Client: What are the two sequences?

Consultant: The target is a NUDIX domain-containing protein from Actinomycetes, possibly just one domain of it: MYELKTVPDAGQVWCVGAVIIDARRRAFLQRRGPNRSLFPGCWDIVAGHVESGETLHEALAREILEETGWTLERVVRDLGLVIWTGNDGVQRHEVSFVVAVGGDLTDPKLEWDKHTEYAWFDRAELSQILQNRPPFDEMIHDTVSRALGQ

The starting design is a 92-residue minibinder: ESDKEAIKKFKKKLEKILNSDNYAVAFMELLASDVREAFKKLIDGNDDELIKELQEYLEDAKNEIIKKLDDDDDKDELSRIYYWFMNQVEKQ

Predicted starting complex, target first:
């Protein structure tokens, strides 16, 4: 598993993603609002940039709390490192994790100005992510499929 | 020859998208449809020169769209999905 307790080097830009799963092996997804400039109406995972001085674990916990109101309880595994070039020519180091959380899973406190709904998807329901908004839906579908396939 | 005609028609479509109000969404839809099909044809035909030309043209268009976006997070998000898509078509 990628090292969770390490603070990334100050010159690097890091991003974390969280595929939140429940005890029934369903993945939590939130739906982007209709007024978003990119990919309105698409299903999405929890994600964000690692802030200065944070470990990856701290960034995951913070993004989960900010986006859902839930607490990070366990990191099950990572989905591998992806390096891509950002808009400023600086590499982004991205790792998504499969995680379990604590709180009332029927009452996420979403950022409602950015998202309109949520749902839990089991492996048999993953095709519902693909709503003819490619390639974004395909990328999310791939990530969630890998999260639930282990 | 017909591959060159397809790329020329494709370039005209992309220029129209770049001048539209919904340029970022339309560009992404173009990637998933026309671009995917064009790469499939060029790869099947082993036309490395046209593949490189298409890649460079798409990269230039992506960079023009990024310049039009106001939000740095949107710029990175578009960059991220573009990278994912291009990696998918180059592998397959």
């Amino acid at each position: 598993m990628y090292e969770l307790k390490t603070v990334p080097d100050a010159g690097q830009v890091w991003c974390v993603g969280a595929v939140i799963i429940d005890a029934r092996r369903r993945a939590f997804l939130q739906r982007r609002g209709p007024n978003r400039s990119l990919f309105p109406g698409c299903w999405d995972i929890v994600a964000g940039h690692v802030e200065s001085g944070e470990t990856l674990h701290e960034a995951l916990a913070r993004e989960i709390l900010e986006e859902t109101g839930w607490t990070l309880e366990r990191v099950v595994r990572d989905l591998g490192l992806v390096i891509w070039t950002g808009n400023d020519g600086v590499q982004r180091h991205e790792v998504s994790f499969v995680v379990a959380v604590g709180g009332d899973l029927t009452d996420p406190k979403l950022e409602w100005d950015k998202h309109t709904e949520y749902a839990w998807f089991d492996r048999a329901e993953l095709s519902q992510i693909l709503q003819n908004r490619p390639p974004f839906d395909e990328m999310i579908h791939d990530t969630v499929s890998r999260a639930l396939g282990q | 020859e017909s591959d060159k005609e397809a790329i020329k028609k494709f370039k005209k479509k992309l220029e129209k998208i770049l001048n539209s109000d919904n340029y970022a969404v339309a560009f992404m839809e173009l990637l998933a449809s026309d671009v995917r099909e064009a790469f499939k044809k060029l790869i099947d035909g082993n036309d490395d020169e046209l593949i490189k030309e298409l890649q460079e043209y798409l990269e230039d268009a992506k960079n023009e769209i990024i310049k039009k976006l106001d939000d740095d997070d949107d710029k990175d998000e578009l960059s991220r999905i573009y990278y994912w898509f291009m990696n998918q078509v180059e592998k397959q």

Client: Where do they meet?

Consultant: Binder helix 4, helped by helices 2 and 3, lies across a target patch that includes Phe39, Trp84, Pro134, Pro135, Phe136 and Met139. Around these sit the target's polar Ser37 and Asn87 and its charged Arg32, Arg92, Glu94 and Glu138. Both chains have a Trp84, so I specify which. The structures, and every verdict on whether binding rises, falls or holds, come from computation rather than measurement.

Client: The first candidate is R36Y+R80H. What do those binder arginines touch?

Consultant: Arg36 forms a salt bridge with target Glu138, while Arg80 forms one with Glu94 and lies against target Trp84 and Met139. Computed binding goes down. Tyr36 finds no steady partner, and His80 hydrogen-bonds to Glu94 instead. Losing positive charge opposite these glutamates probably explains it.

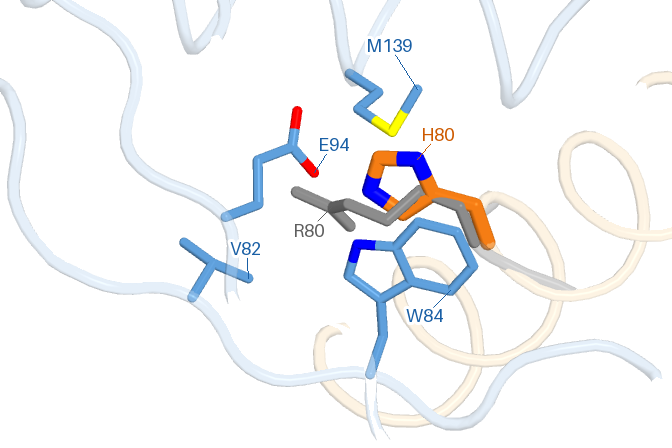
R80H beside target Trp84, Glu94 and Met139, with the old side chain gray, the new one orange and target residues blue. Here and below, any dashes link polar atoms that lie close in one sampled model; only those that persist from model to model count as bonds in the text.

Client: What about D74N+E77D?

Consultant: Binder Asp74 hydrogen-bonds to target Ser37 and touches Leu38; binder Glu77 pairs with target Arg32. The prediction is essentially unchanged. Asn74 and Asp77 keep those contacts, suggesting that 74 needs no charge and that a shorter acid serves at 77.

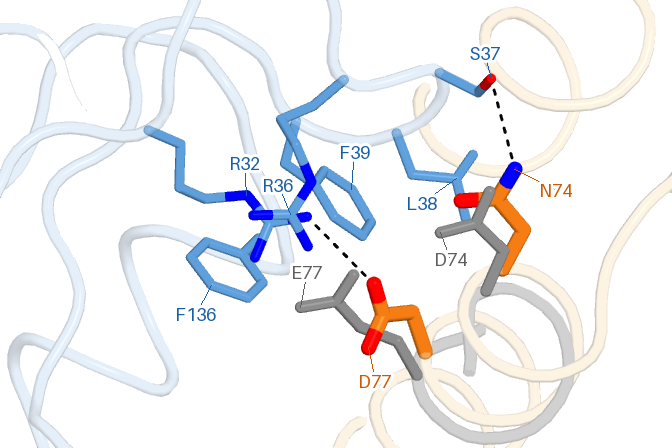
D74N and E77D near target Arg32, Ser37, Leu38 and Phe39.

Client: And M28K+K75L?

Consultant: Binder Met28 rests against target Phe39 and Pro135, and binder Lys75 against target Asn87. This candidate comes out far behind in the prediction, with no reliable placement on the target. A charge facing nonpolar rings could be costly, as could leucine at a polar edge, but their effects cannot be separated.

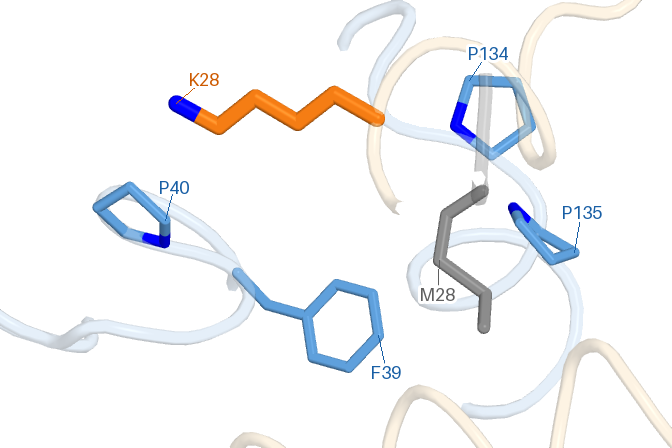
M28K laid onto the parent's pose, near target Phe39, Pro134 and Pro135.

Client: How does K75F+W84E fare?

Consultant: Lys75 borders target Asn87, and the binder's Trp84 covers target Pro135, Glu138 and Met139. Computed binding drops sharply, and the binder's position is again uncertain. Glutamate would plausibly be repelled by Glu138 and leave nonpolar surface uncovered, though Phe75 may contribute.

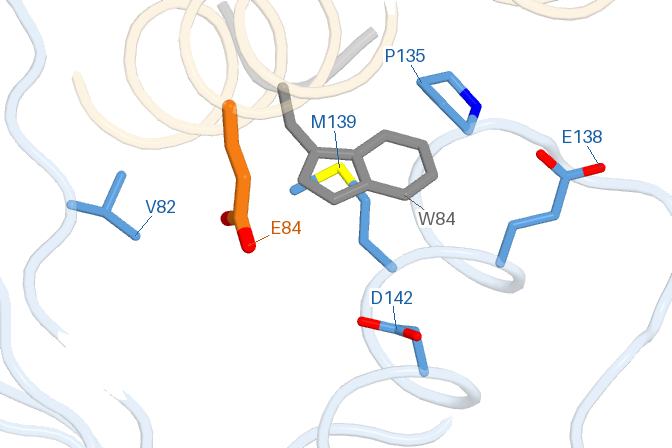
W84E near target Pro135, Glu138, Met139 and Asp142.

Client: What happens with D76T+W84L?

Consultant: Binder Asp76 touches target Trp84, hydrogen-bonds to Asn87, including its backbone, and pairs with Arg92. Binder Trp84 spans target Pro135, Glu138 and Met139. The candidate falls well behind in the prediction. Thr76 retains only target Trp84, Leu84 only Met139, and neighboring contacts vanish too. Losing a polar network and a broad ring together probably loosens helix 4.

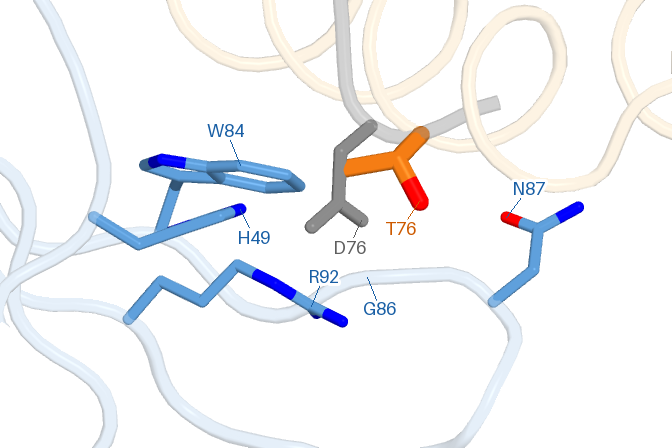
D76T near target Trp84, Asn87 and Arg92.

Client: What does A32I+D76L do?

Consultant: Binder Ala32 meets target Pro134, while Asp76 links to target Asn87 and Arg92. Computed binding goes down. Ile32 adds target Pro135, and binder Ser79 picks up a hydrogen bond to the Asn87 backbone, but Leu76 merely leans against target Trp84 and Arg92. The missing aspartate bonds may outweigh the gains, or isoleucine may crowd the prolines.

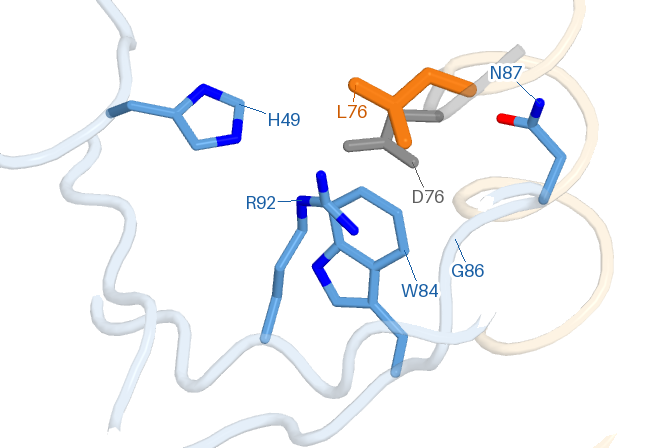
D76L near target Trp84, Gly86, Asn87 and Arg92.

Client: How about M28G+D74E?

Consultant: Met28 contacts target Phe39 and Pro135; Asp74 contacts target Ser37 and Leu38. The candidate draws level in the prediction. Gly28 only grazes the target's prolines, and Glu74 keeps the Ser37 hydrogen bond without Leu38. The methionine's packing appears dispensable.

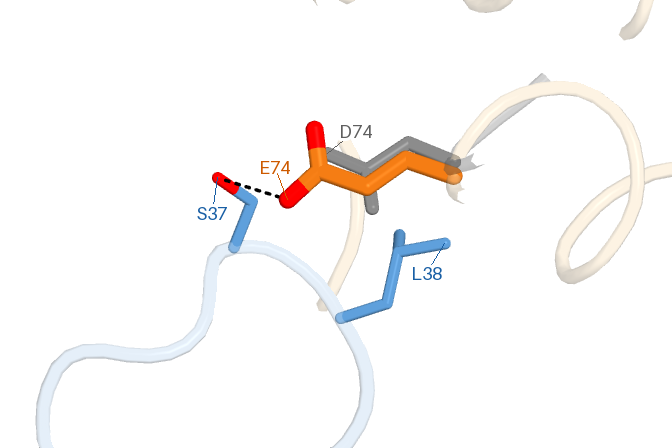
D74E beside target Ser37 and Leu38.

Client: And V25Y+I81Y?

Consultant: Binder Val25 has no steady target contact, whereas Ile81 nestles among target Phe39, Pro135, Phe136 and Met139. Computed binding falls steeply. Tyr25 brushes target Arg133, Tyr81 keeps only Pro135, and binder Ala32 and Phe85 lose their proline contacts. Tyrosine is probably too large for that pocket and wedges the surfaces apart.

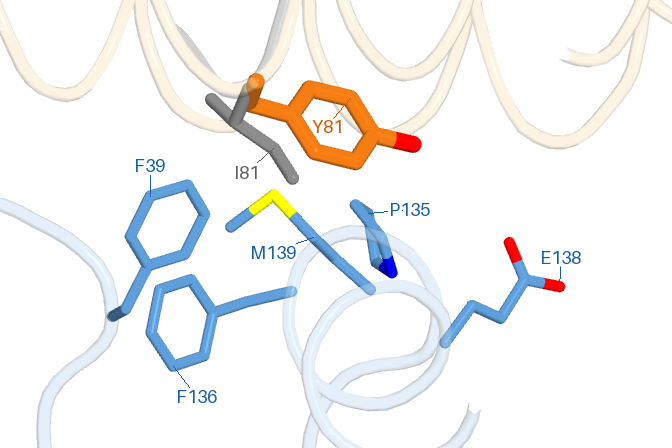
I81Y near target Phe39, Pro135, Phe136 and Met139.

Client: What comes of R80K+I81V?

Consultant: Arg80 reaches past target Trp84 and Met139 to Glu94, and Ile81 occupies the nonpolar pocket by target Phe39. This pair comes out ahead in the prediction and becomes the parent sequence. Lys80 and Val81 keep the same partners, so the contacts don't explain the gain. Slimmer side chains of the same character may simply seat more comfortably.

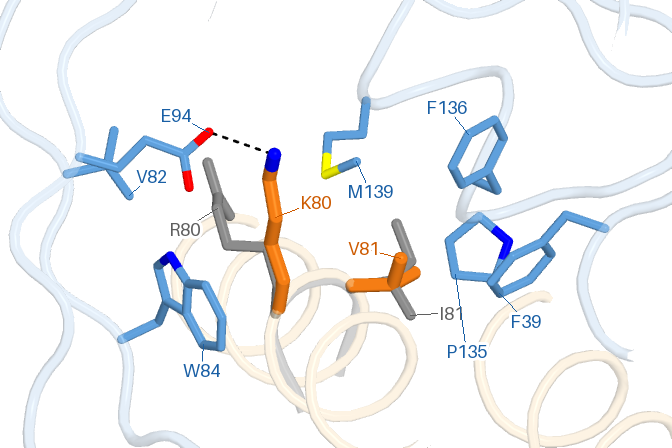
R80K and I81V among target Phe39, Trp84, Glu94, Pro135, Phe136 and Met139.

Client: How does E77A+K80Y compare with that parent?

Consultant: Glu77 pairs with target Arg32 and touches Phe39, though it lies near the like-charged Asp44; Lys80 pairs with target Glu94. Computed binding goes down. Ala77 keeps Phe39 and Tyr80 adds target Val82, but both salt bridges disappear, as does Asp76's with target Arg92. Extra packing seems a poor exchange for charge pairing.

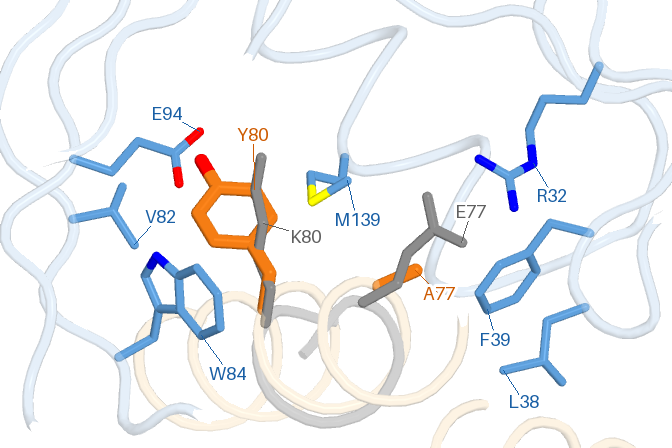
E77A and K80Y near target Arg32, Phe39, Val82, Trp84 and Glu94.

Client: What about A32L+D76Y?

Consultant: Ala32 sits against target Pro134, and Asp76 bonds to target Asn87 and Arg92. The prediction puts this candidate far behind. Leu32 shifts to target Pro135. Tyr76 reaches target Cys15 and His49 and hydrogen-bonds to Glu94, but gives up the aspartate's bonds. A longer reach apparently fails to make up for those losses, or for possible crowding at 32.

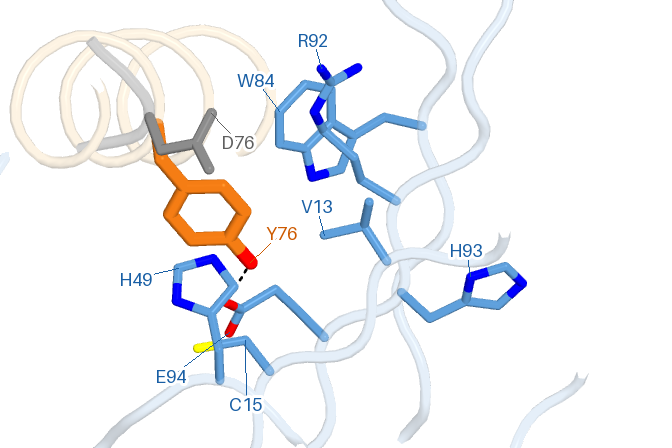
D76Y near target Cys15, His49, Trp84, Arg92 and Glu94.

Client: And A32L+V81I?

Consultant: Ala32 faces target Pro134, and Val81 fills the pocket beside Pro135. Computed binding goes down a long way. Both replacements keep their partners, while Glu77 loses target Phe39, which hardly explains so large a fall. Since the starting design already has Ile81, I suspect bulk at 32, though that substitution never appears alone.

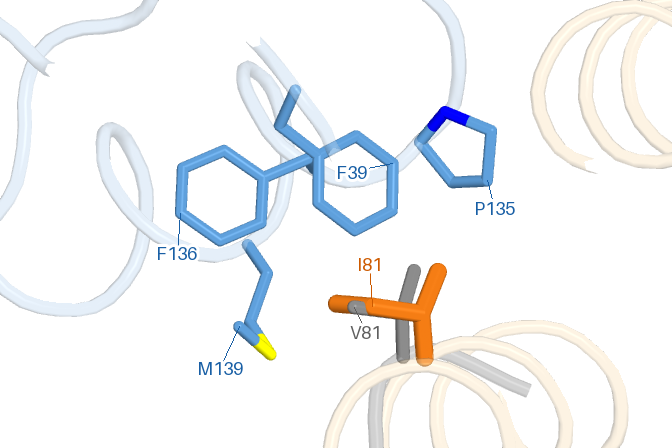
V81I among target Phe39, Pro135, Phe136 and Met139.

Client: How does R36F+E77S do?

Consultant: Binder Arg36 pairs with target Glu138, and Glu77 with target Arg32. In the prediction it comes out well behind. Phe36 has no lasting contact and Ser77 retains only target Phe39. As with earlier uncharged replacements at these positions, the lost salt bridges are the likely cost.

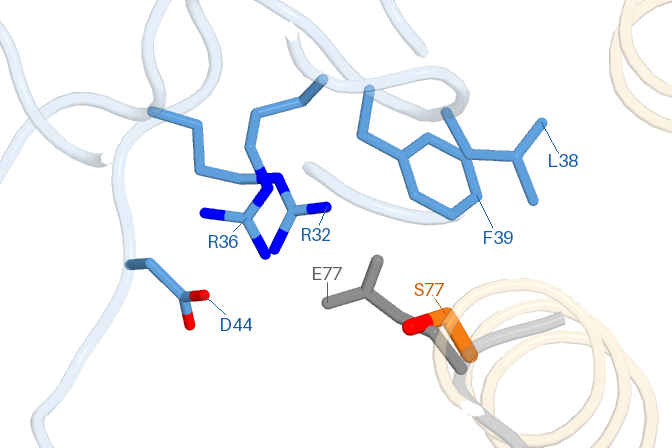
E77S near target Arg32, Phe39 and Asp44.

Client: What happens with K80T+W84F?

Consultant: Lys80 runs along target Trp84 and Met139 to Glu94, and the binder's Trp84 now rests on target Glu138 and Met139. Computed binding declines sharply. Thr80 hardly reaches the target, Phe84 meets target Trp84 and Met139 instead, and Asp76 loses its hydrogen bonds to target Asn87. The smaller side chains seem to let helix 4 slip out of position.

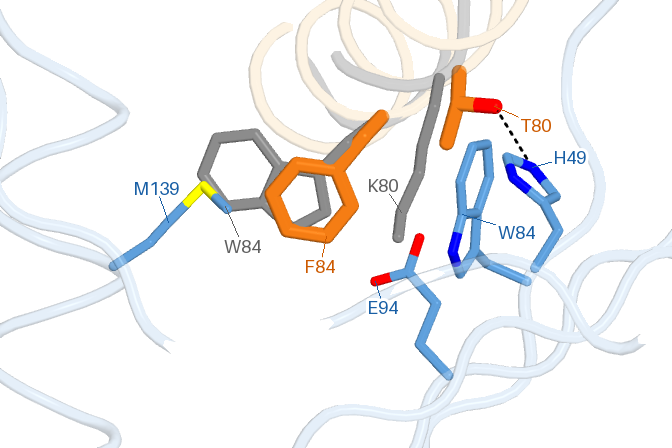
K80T and W84F, with the old binder laid onto the new pose, near target His49, Trp84, Glu94 and Met139.

Client: And D3H+K9E?

Consultant: Binder Asp3 and Lys9 lie in helix 1, with no steady target contact. Computed binding holds about even. Neither replacement engages the target, so these charges are presumably too remote to matter much.

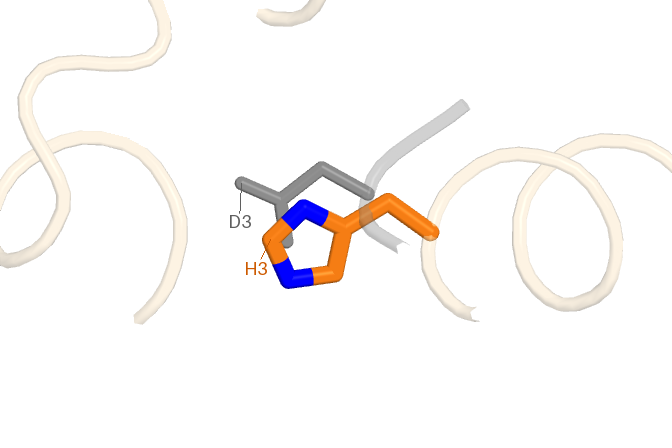
D3H, with no target residue close enough to be drawn.

Client: What does E77K+K80G do?

Consultant: Glu77 and Lys80 form the salt bridges to target Arg32 and Glu94. The candidate lands far behind in the prediction, and its docking is uncertain. Lys77 would face another positive charge, while glycine removes the side chain at 80 and may weaken the helix.

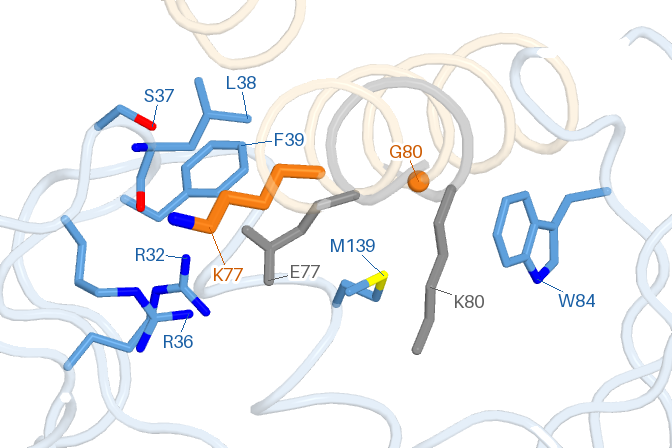
E77K and K80G laid onto the parent's pose, near target Arg32, Phe39, Trp84 and Met139.

Client: How about D72E+D74E?

Consultant: Binder Asp72 skims target Asn87, and Asp74 meets target Ser37 and Leu38. The prediction shows no real change. Both glutamates keep those contacts, while Glu77 leaves target Phe39 and Asp44 and gains a salt bridge with the target's own Arg36. This edge seems to have room for longer acids.

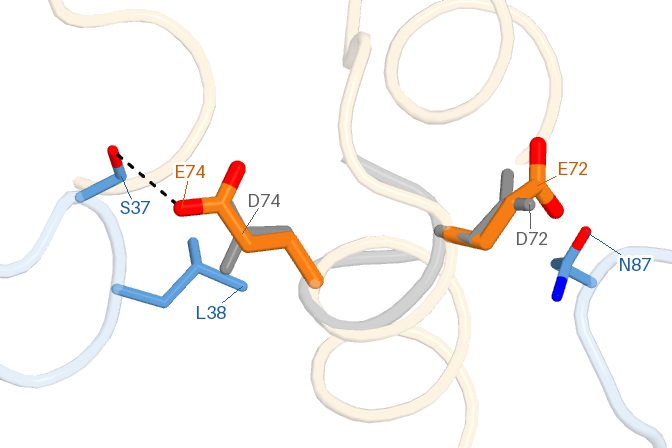
D72E and D74E near target Ser37, Leu38 and Asn87.

Client: And V25Q+S79L?

Consultant: Val25 makes no steady target contact, and binder Ser79 touches target Trp84. Computed binding goes up, so this becomes the parent sequence. Gln25 lightly brushes target Phe39 and Arg133, while Leu79 spreads across target Trp84, Gly86 and Asn87. Leucine probably covers surface that serine leaves open, and it also favors a helix, although Gln25 may share the credit.

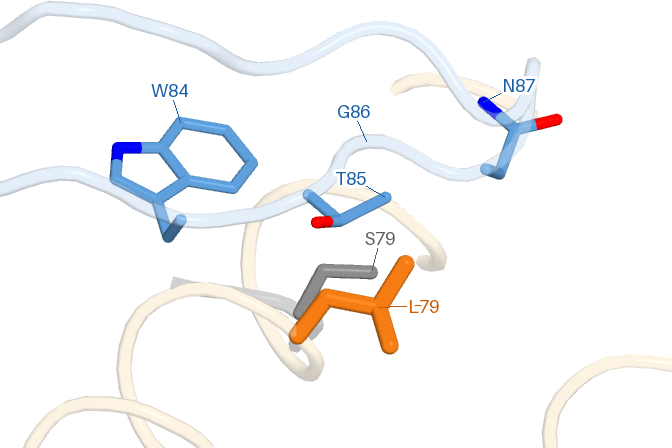
S79L beside target Trp84, Thr85, Gly86 and Asn87.

Client: Which design is best overall?

Consultant: That one, carrying V25Q+S79L+R80K+I81V. It comes out ahead of the starting design in the prediction, with a confidently modelled interface: ESDKEAIKKFKKKLEKILNSDNYAQAFMELLASDVREAFKKLIDGNDDELIKELQEYLEDAKNEIIKKLDDDDDKDELLKVYYWFMNQVEKQ

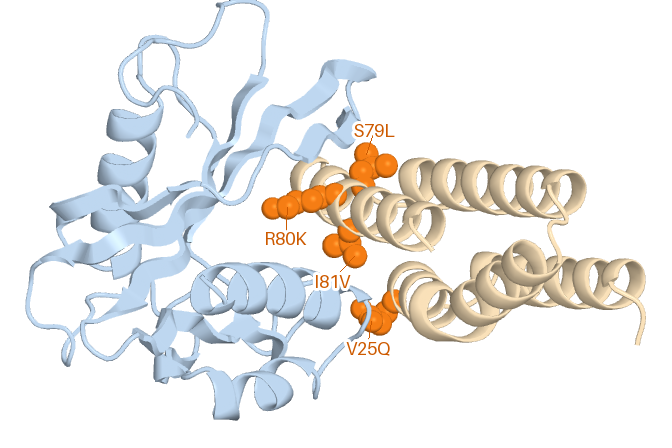
The whole final complex, with the target pale blue, the binder pale orange and side chains that differ from the start as orange spheres.

Client: So what does this target want from a binder?

Consultant: Substitutions come in pairs here, so single-position preferences are inferences. The predictions favor an interface carried by helix 4, with a compact nonpolar residue such as valine at 81 for the pocket of target Phe39, Pro135, Phe136 and Met139. They favor tryptophan at 84 over target Met139 and Glu138, leucine at 79 against target Trp84, and a small alanine at 32 by the target's prolines.

Around that core, they favor matched charges: Asp76 for target Arg92 and the polar Asn87, an acid at 77 for Arg32, lysine at 80 for Glu94, and Arg36 for Glu138. Binder positions 3, 9, 72 and 74 tolerate the polar replacements tried, and 28 accepts glycine.

The predictions argue against bulk at 32 or 81, smaller residues at 84, and neutralizing or reversing those paired charges, even in return for more packing. Lysine at 28 and hydrophobic residues at 75 also look risky, since candidates carrying them have no dependable modelled fit to the target.